# Reading a Nanobody Interface on a PKD Domain, One Edit at a Time

The target was a PKD domain-containing protein from the bacterium *Galactobacter valiniphilus*; the chain used may be only one domain of it. PKD domains are compact folds built from beta strands. The binder was a nanobody, a single antibody domain that reaches its target mainly through three loops, CDR1, CDR2 and CDR3. Every structure and every effect below was computed by a structure prediction model, and none has been confirmed by experiment.

Target sequence: MASLPIPASALRSQLNGFSLRNANTNIYADGSSHTLNTTILGQSVTITVTPVRYDFGYGDGTSKTTSTPGGPLKDDGFETPTTTGHVYKETGKYSITLTTHYAGTFSVNGGPAQTIPGTATVNSTPMPLQIWRTKHYQVQAACTPGSTAPGCVPPGG

Starting nanobody sequence: QVQLQESGGGLVQPGGSLRLSCAASGSDVPMELMGWYRQDPGKGRELVALINLNGSAIYAGSVKGRFTISRDNAKNTVYLEMSSLKPEDTAVYYCNAGSFDDRGSEEEFWGQGTQVTVSS

Predicted structure:
Amino acid sequence: MASLPIPASALRSQLNGFSLRNANTNIYADGSSHTLNTTILGQSVTITVTPVRYDFGYGDGTSKTTSTPGGPLKDDGFETPTTTGHVYKETGKYSITLTTHYAGTFSVNGGPAQTIPGTATVNSTPMPLQIWRTKHYQVQAACTPGSTAPGCVPPGG
Amino acid sequence: QVQLQESGGGLVQPGGSLRLSCAASGSDVPMELMGWYRQDPGKGRELVALINLNGSAIYAGSVKGRFTISRDNAKNTVYLEMSSLKPEDTAVYYCNAGSFDDRGSEEEFWGQGTQVTVSS
Repeated sequence: MASLPIPASALRSQLNGFSLRNANTNIYADGSSHTLNTTILGQSVTITVTPVRYDFGYGDGTSKTTSTPGGPLKDDGFETPTTTGHVYKETGKYSITLTTHYAGTFSVNGGPAQTIPGTATVNSTPMPLQIWRTKHYQVQAACTPGSTAPGCVPPGG
Repeated sequence: QVQLQESGGGLVQPGGSLRLSCAASGSDVPMELMGWYRQDPGKGRELVALINLNGSAIYAGSVKGRFTISRDNAKNTVYLEMSSLKPEDTAVYYCNAGSFDDRGSEEEFWGQGTQVTVSS
């Protein structure tokens, strides 16, 4: 398992590298199952590796383990908590990390799949993220989920 | 001593177009975040659009689809292309820029504003 050439999952953020303090920041992986073909002792072996665990590090000392990679949202995501996302309490520059755990099966000459014991881990390239505060004056209401006031955290757009 | 200089404001009829520009001077490196806010007299200053170094942008809902923010990192300049202008877009438009220092302290800069007036 550990020596397999498994491509790293790609880290993504909803707004490609920036978000707002106290807003939801959607962070997710662009990873999938992979099929590897090789020859072992003269036989065709197909190895399928499937992600079973994602370990996100948010760069602020917190982390989260998920079984899903998450996915993109249709908007900025500031009002939408996601399974793989995070809320940053301070502005700053963060380095997001991801370790993906793969479970494997193999088949010989197109036969039935058999489980490979153990898992393989693959680290993604760390993803930079900048967290900014909103800059606004005379906000009429406290920023809460669903707020439409401009410049709130989370802002209405 | 970063200084921001807006230009391109003016009077237009409804449905018209304008292009705002804002050049940052006094920095050897591009601003990490640039954007536009606007303010009516007697009201709060509201976000219009923000753009980071990578060209990723966000927009206020009221301008999405009509305004486009862009930047030229070599000139340390941000632009706002405004189309399908409405009377409610009338405001003073302020350029905003920000950078982080190495410890995460945010620095913020504002222009002096440029008037945009949309009236028939």

Residues were numbered straight along each chain, not by an antibody scheme.

The site on the target combined strand residues (Phe18, Gly92, Lys93, Gln130, Ile131, Trp132) with neighboring loops (Leu15 to Gly17, Asp76, Phe78, Thr91, and Arg133 to His136). It offered greasy surface, chiefly Trp132 and Phe18, beside the positive charges of Lys93, Arg133 and Lys135. In the starting model, CDR2 lay along the Leu15 to Phe18 stretch, while CDR1 and CDR3 met around Trp132.

Each mutant was compared with the working design, meaning the best design up to that point.

## 1. Phe100Arg + Gly104Arg

Both edits fell in CDR3. The binder's Phe100 lay against target residues Gly92, Lys93, Gln130 and Trp132, while Gly104 only grazed Gly92. Predicted affinity was much lower, and the working design stayed as it was. The model did not settle on a reliable placement, so no new contacts could be read. A likely reason is charge: two added arginines would sit poorly near Lys93 and Arg133.

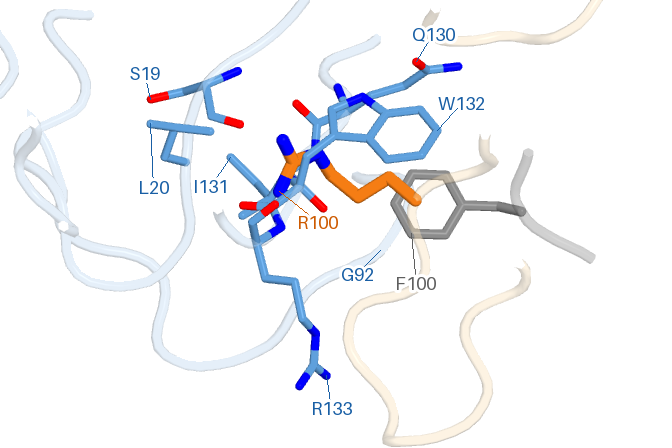
Phe100Arg, laid onto the earlier design's pose, with the old side chain gray, the new one orange, and target residues including Gly92, Gln130 and Trp132 blue. Each close-up shows one of several predicted models, with close polar atoms joined by dashes; some don't hold up in repeat predictions, and the text doesn't count them.

## 2. Asn52Tyr

Asn52, in CDR2, used its side chain to hydrogen-bond to the backbone of the target's Asn16 and also rested on Phe18. With tyrosine there, predicted affinity was lower, and the edit was dropped. Tyr52 still touched Phe18 and added Gln130, but the bond to Asn16 was gone. That loss probably outweighed the extra contact.

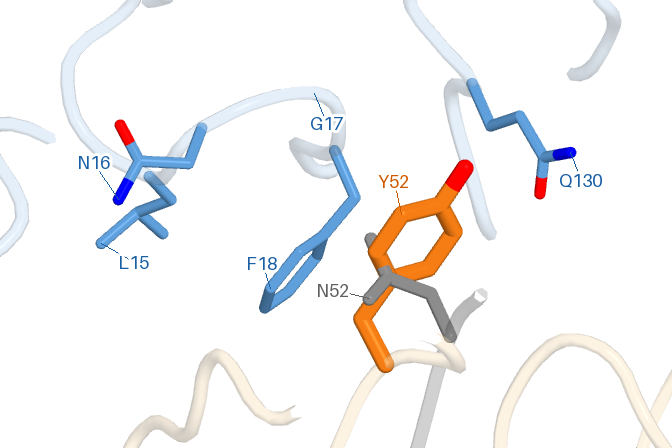
Asn52Tyr beside target residues Asn16, Phe18 and Gln130.

## 3. Phe100Asn + Glu106Tyr

Two CDR3 positions changed together. Phe100 covered Gly92, Lys93, Gln130 and Trp132; Glu106 touched Trp132 and formed a salt bridge with Arg133. This mutant's predicted affinity was much lower, so neither edit was kept. Again the model gave no dependable placement. Asparagine lacks the broad aromatic face of phenylalanine, which may have mattered beside Trp132, but the pair cannot be untangled.

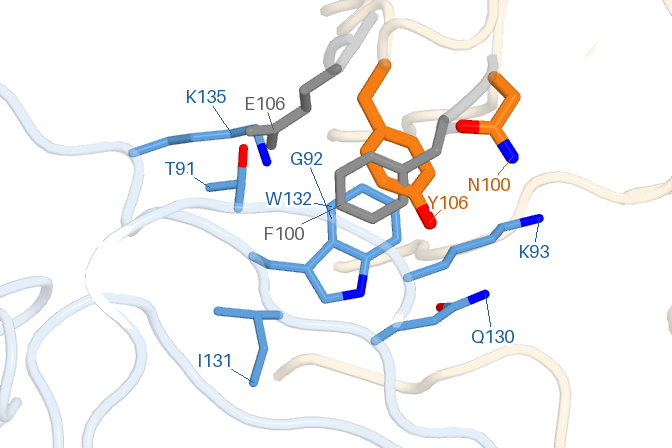
Phe100Asn and Glu106Tyr, laid onto the earlier design's pose, near target residues Lys93, Gln130 and Trp132.

## 4. Glu32Thr + Ser99Val

In CDR1, Glu32 formed a salt bridge with the target's Lys93, hydrogen-bonded to Gln130 and leaned on Trp132. Ser99, in CDR3, made only marginal contact with Trp132. The model expected lower affinity from the pair, and the working design was unchanged. No trustworthy pose emerged to show new contacts. Threonine carries no negative charge to set against Lys93, a plausible cause.

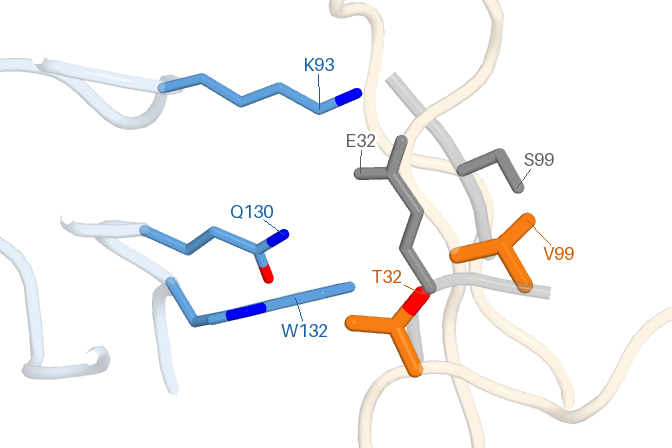
Glu32Thr and Ser99Val near target residues Lys93, Gln130 and Trp132.

## 5. Ser99Asn + Glu106Gln

Both edits were in CDR3. Ser99 still made its marginal contact with Trp132, and Glu106 its salt bridge with Arg133 and its contact with Trp132. Predicted affinity was higher, so both edits were carried forward. Asn99 touched Trp132 as lightly as serine had. Gln106 kept its place against Trp132 and exchanged the salt bridge for a side-chain hydrogen bond to the backbone of Arg133. Glutamine is uncharged but still polar, which may suit that bond; even so, the contacts do not fully explain the gain or show which edit produced it.

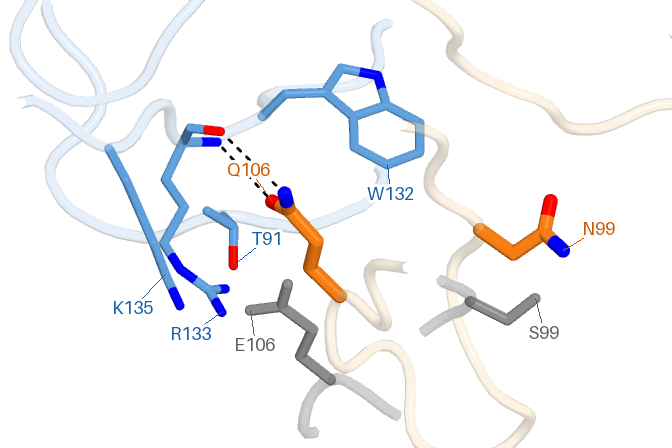
Ser99Asn and Glu106Gln near target residues Trp132 and Arg133.

## 6. Glu32Leu + Ser56Arg

Glu32 held its contacts with Lys93, Gln130 and Trp132. Ser56, in CDR2, hydrogen-bonded through its side chain to the backbone of Leu15 and touched Leu15 and Phe18. The double mutant had much lower predicted affinity and was set aside. Its placement was too uncertain to interpret. Leucine cannot offer the charge or hydrogen bonding of glutamate, which may explain part of the drop, although Ser56Arg could have contributed as much.

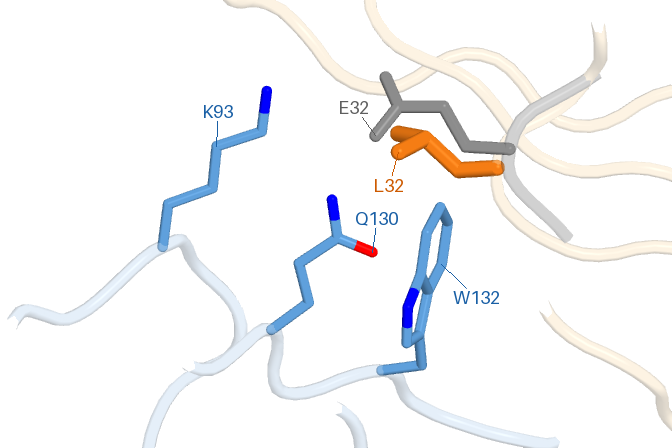
Glu32Leu, laid onto the earlier design's pose, beside target residues Lys93, Gln130 and Trp132.

## 7. Asp102Arg

Asp102 sat in CDR3 without any lasting contact with the target. Reversing its charge left predicted affinity essentially unchanged, and the working design kept its aspartate. Arg102 found no lasting contact either, so the position probably lay too far from the target to matter much.

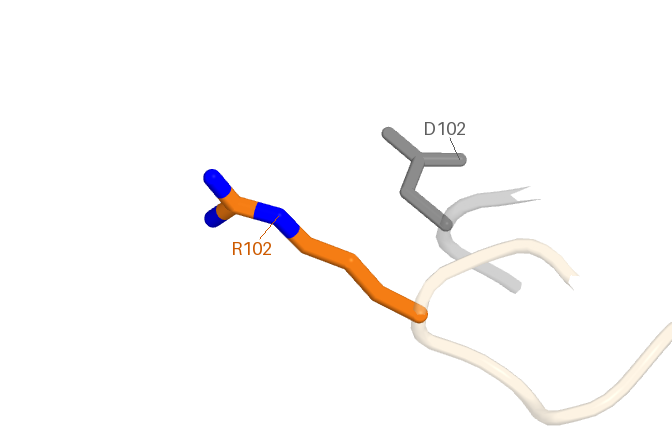
Asp102Arg, with no target residue close enough to be drawn.

## 8. Gly104Ile

Gly104, in CDR3, made slight contact with the target's Gly92. Replacing it with isoleucine gave lower predicted affinity, and the glycine was retained. This happened even though Ile104 formed a hydrogen bond from its own backbone to Thr91, and the binder's Glu108 gained a salt bridge with Arg133. The listed contacts therefore do not explain the loss; the bulk of isoleucine is one possible cause.

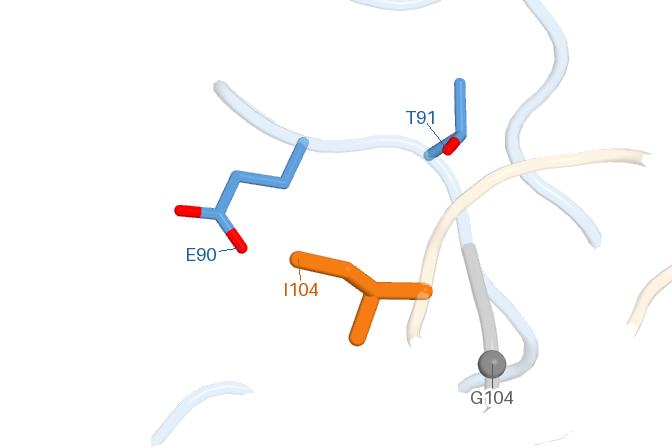
Gly104Ile near target residues Glu90 and Thr91.

## 9. Glu32Trp + Gly98Phe

Here CDR1 and CDR3 changed at once. Glu32 still engaged Lys93, Gln130 and Trp132, while Gly98, in CDR3, came only just within reach of Trp132. For this mutant, predicted affinity was much lower, and the working design stood. The model could not place it reliably. Two large aromatic side chains may have crowded the area around Trp132, but their separate effects remain unknown.

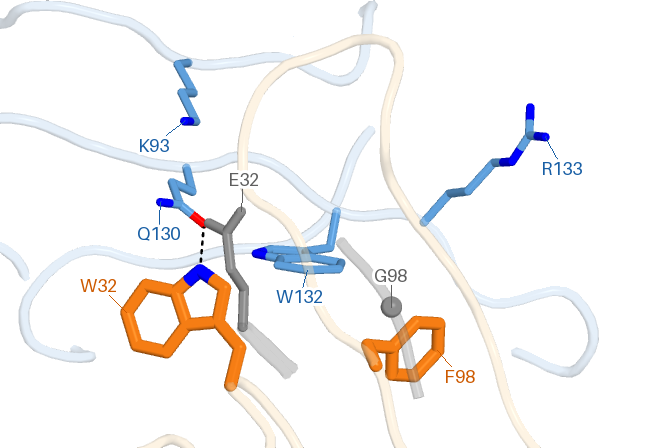
Glu32Trp and Gly98Phe near target residues Lys93, Gln130, Trp132 and Arg133.

## 10. Gln106Leu

Gln106, in CDR3, rested on Trp132 and hydrogen-bonded through its side chain to the backbone of Arg133. Leucine brought lower predicted affinity, so glutamine remained. Leu106 touched Thr91 and Trp132, but its side chain could not replace the hydrogen bond. The whole pose also shifted: framework residues Tyr37 and Leu47 gained contacts, while Asn54 and Ser56 lost their hydrogen bonds to the backbones of Asn16 and Leu15. Loss of polarity at 106 was the likely trigger.

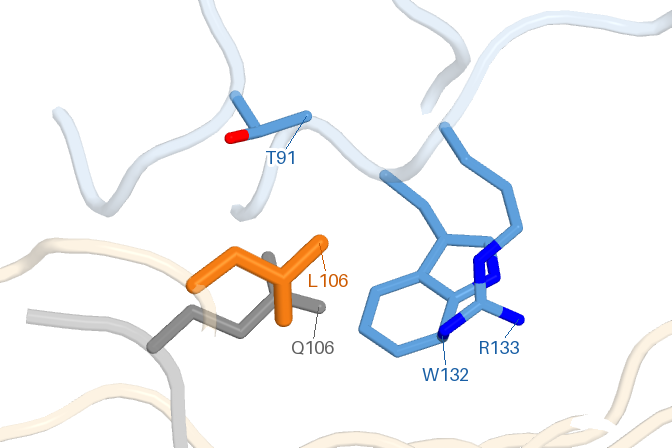
Gln106Leu near target residues Thr91, Trp132 and Arg133.

## 11. Phe100Tyr + Glu108Arg

In the working design, Phe100 covered Thr91, Gly92, Lys93, Gln130 and Trp132, and Glu108, also in CDR3, formed a salt bridge with Lys135. Changing both left predicted affinity about the same, and neither edit was adopted. Tyr100 kept most of those contacts and hydrogen-bonded to the backbones of Gly92 and Ile131. Arg108 reached Trp132 and the backbone of Arg133, but the pose shifted and Gln106 lost its own bond to Arg133. Gains and losses may have roughly cancelled.

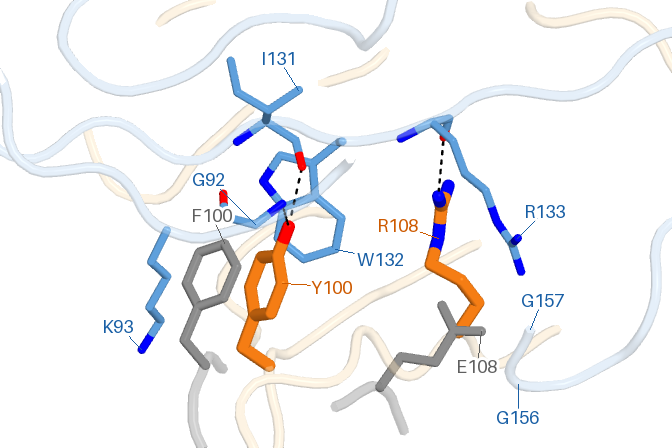
Phe100Tyr and Glu108Arg near target residues Gly92, Ile131, Trp132 and Arg133.

## 12. Gly98Met

Gly98 had only a faint contact with Trp132. Methionine in its place gave higher predicted affinity, and Met98 joined the working design. It lay firmly against Trp132, and Ile58 in CDR2 gained contact with Phe18. A flexible, greasy side chain plausibly suited the aromatic surface of Trp132.

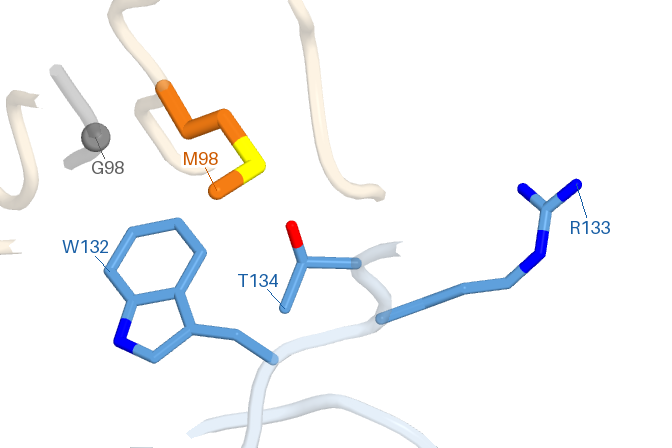
Gly98Met near target residues Trp132, Arg133 and Thr134.

## 13. Asn99Val

Asn99, beside the new methionine in CDR3, brushed Trp132 and did little else. Valine made no real difference to predicted affinity, so asparagine stayed. Val99 had the same faint contact, which probably explains why the swap from polar to greasy mattered so little.

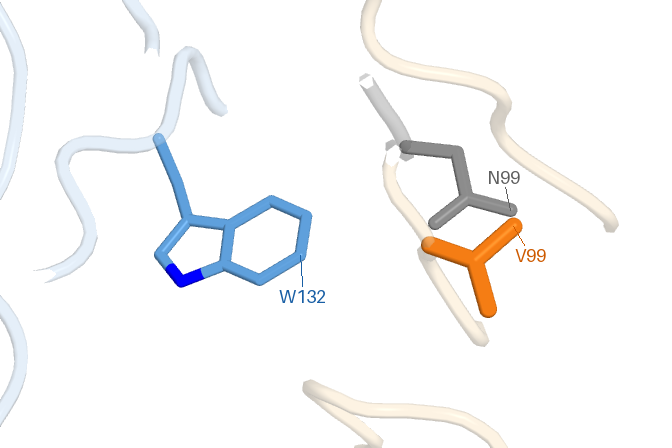
Asn99Val beside target residue Trp132.

## 14. Leu33Trp

Leu33, in CDR1, nestled against both Phe18 and Trp132 of the target. Substituting tryptophan made predicted affinity much lower, and leucine was kept. No reliable pose was available to show what Trp33 touched. Tryptophan is far larger than leucine, so it may simply have been too big for the space.

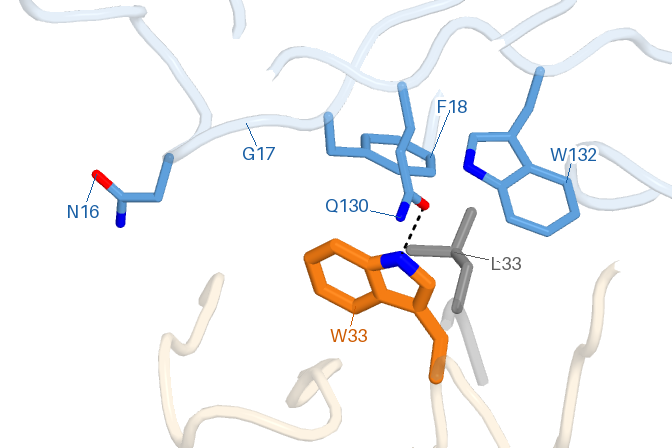
Leu33Trp near target residues Phe18, Gln130 and Trp132.

## 15. Glu32Asp + Glu108Asp

Each edit shortened an acidic side chain. Glu32 made its salt bridge with Lys93, its hydrogen bond to Gln130 and its contact with Trp132; Glu108 no longer had a lasting contact in the working design. Predicted affinity was higher, and both edits were carried forward. Asp32 touched Gln130 and Trp132 without a steady salt bridge to Lys93, Asp108 lightly met Arg133, and the pose shifted. These contacts do not explain the gain, nor can it be assigned to either edit. Both residues did keep their negative charge near a positive surface.

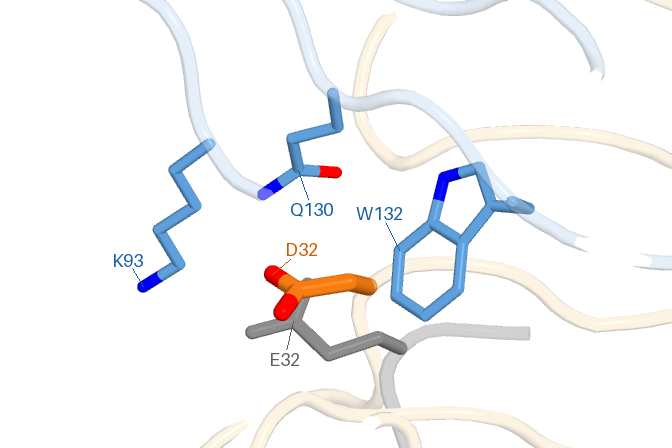
Glu32Asp near target residues Lys93, Gln130 and Trp132.

## 16. Asn99Thr

Asn99 still had only its slight contact with Trp132. Threonine left predicted affinity about level, and the working design did not change. Thr99 touched Trp132 just as lightly, while Asp32 gained a hydrogen bond to Gln130. That extra bond brought no visible benefit, for reasons the contacts do not reveal.

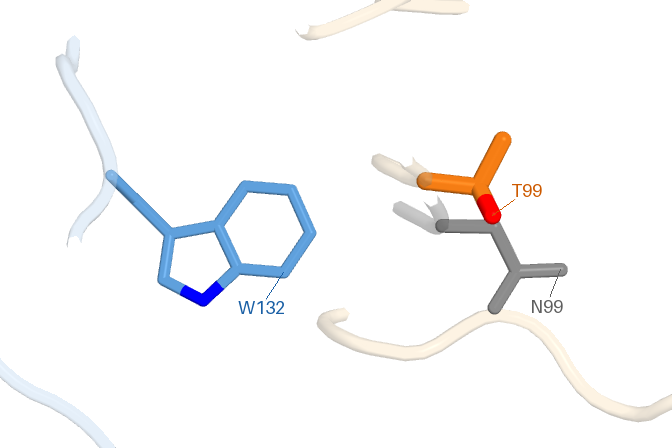
Asn99Thr beside target residue Trp132.

## The final design

The best design overall was the one reached with Glu32Asp + Glu108Asp. It also carried Gly98Met, Ser99Asn and Glu106Gln, and its predicted affinity was much higher than that of the starting nanobody.

Final nanobody sequence: QVQLQESGGGLVQPGGSLRLSCAASGSDVPMDLMGWYRQDPGKGRELVALINLNGSAIYAGSVKGRFTISRDNAKNTVYLEMSSLKPEDTAVYYCNAMNFDDRGSQEDFWGQGTQVTVSS

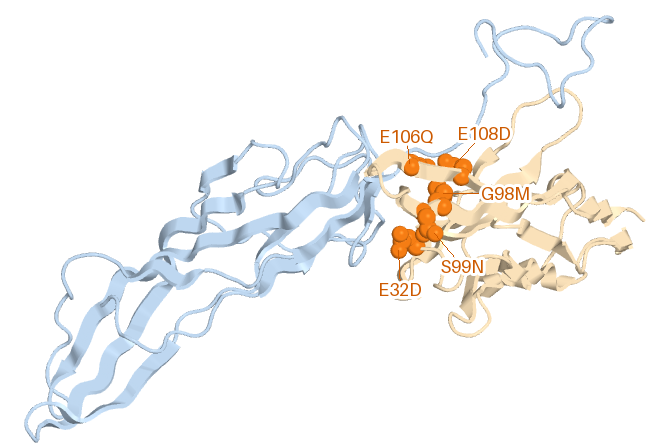
The whole final complex, with the target pale blue, the binder pale orange, and the side chains that differ from the start shown as orange spheres.

## What this target wants from a binder

Around Trp132, the predictions favored greasy side chains of the right size. Met98 helped on its own, and Leu33 did far better than tryptophan. At position 100 an aromatic residue appeared best: phenylalanine served well and tyrosine was tolerated, while arginine and asparagine accompanied large losses, though always with a second edit.

At position 106, the predictions favored a polar side chain able to bond to the backbone of Arg133. Glutamine was present in an improved pair, and leucine alone was worse. At position 32, an acid seemed to suit the positively charged neighborhood. Threonine, leucine and tryptophan all appeared in weaker mutants and aspartate in a stronger one, but every one of those edits had a partner.

Along the Leu15 to Phe18 stretch, Asn52 was worth keeping for its bond to Asn16. Asn54 and Ser56 made similar backbone bonds, but Asn54 was never edited and Ser56 only in a pair. Glycine was favored at 104, where isoleucine alone was worse. Positions 99 and 102 tolerated change, and the separate effect of 108 stayed unresolved.

The predictions therefore advised against bulk at 33 and 104, against giving up the polar groups at 52 and 106, and, more tentatively, against adding positive charge near Lys93 and Arg133.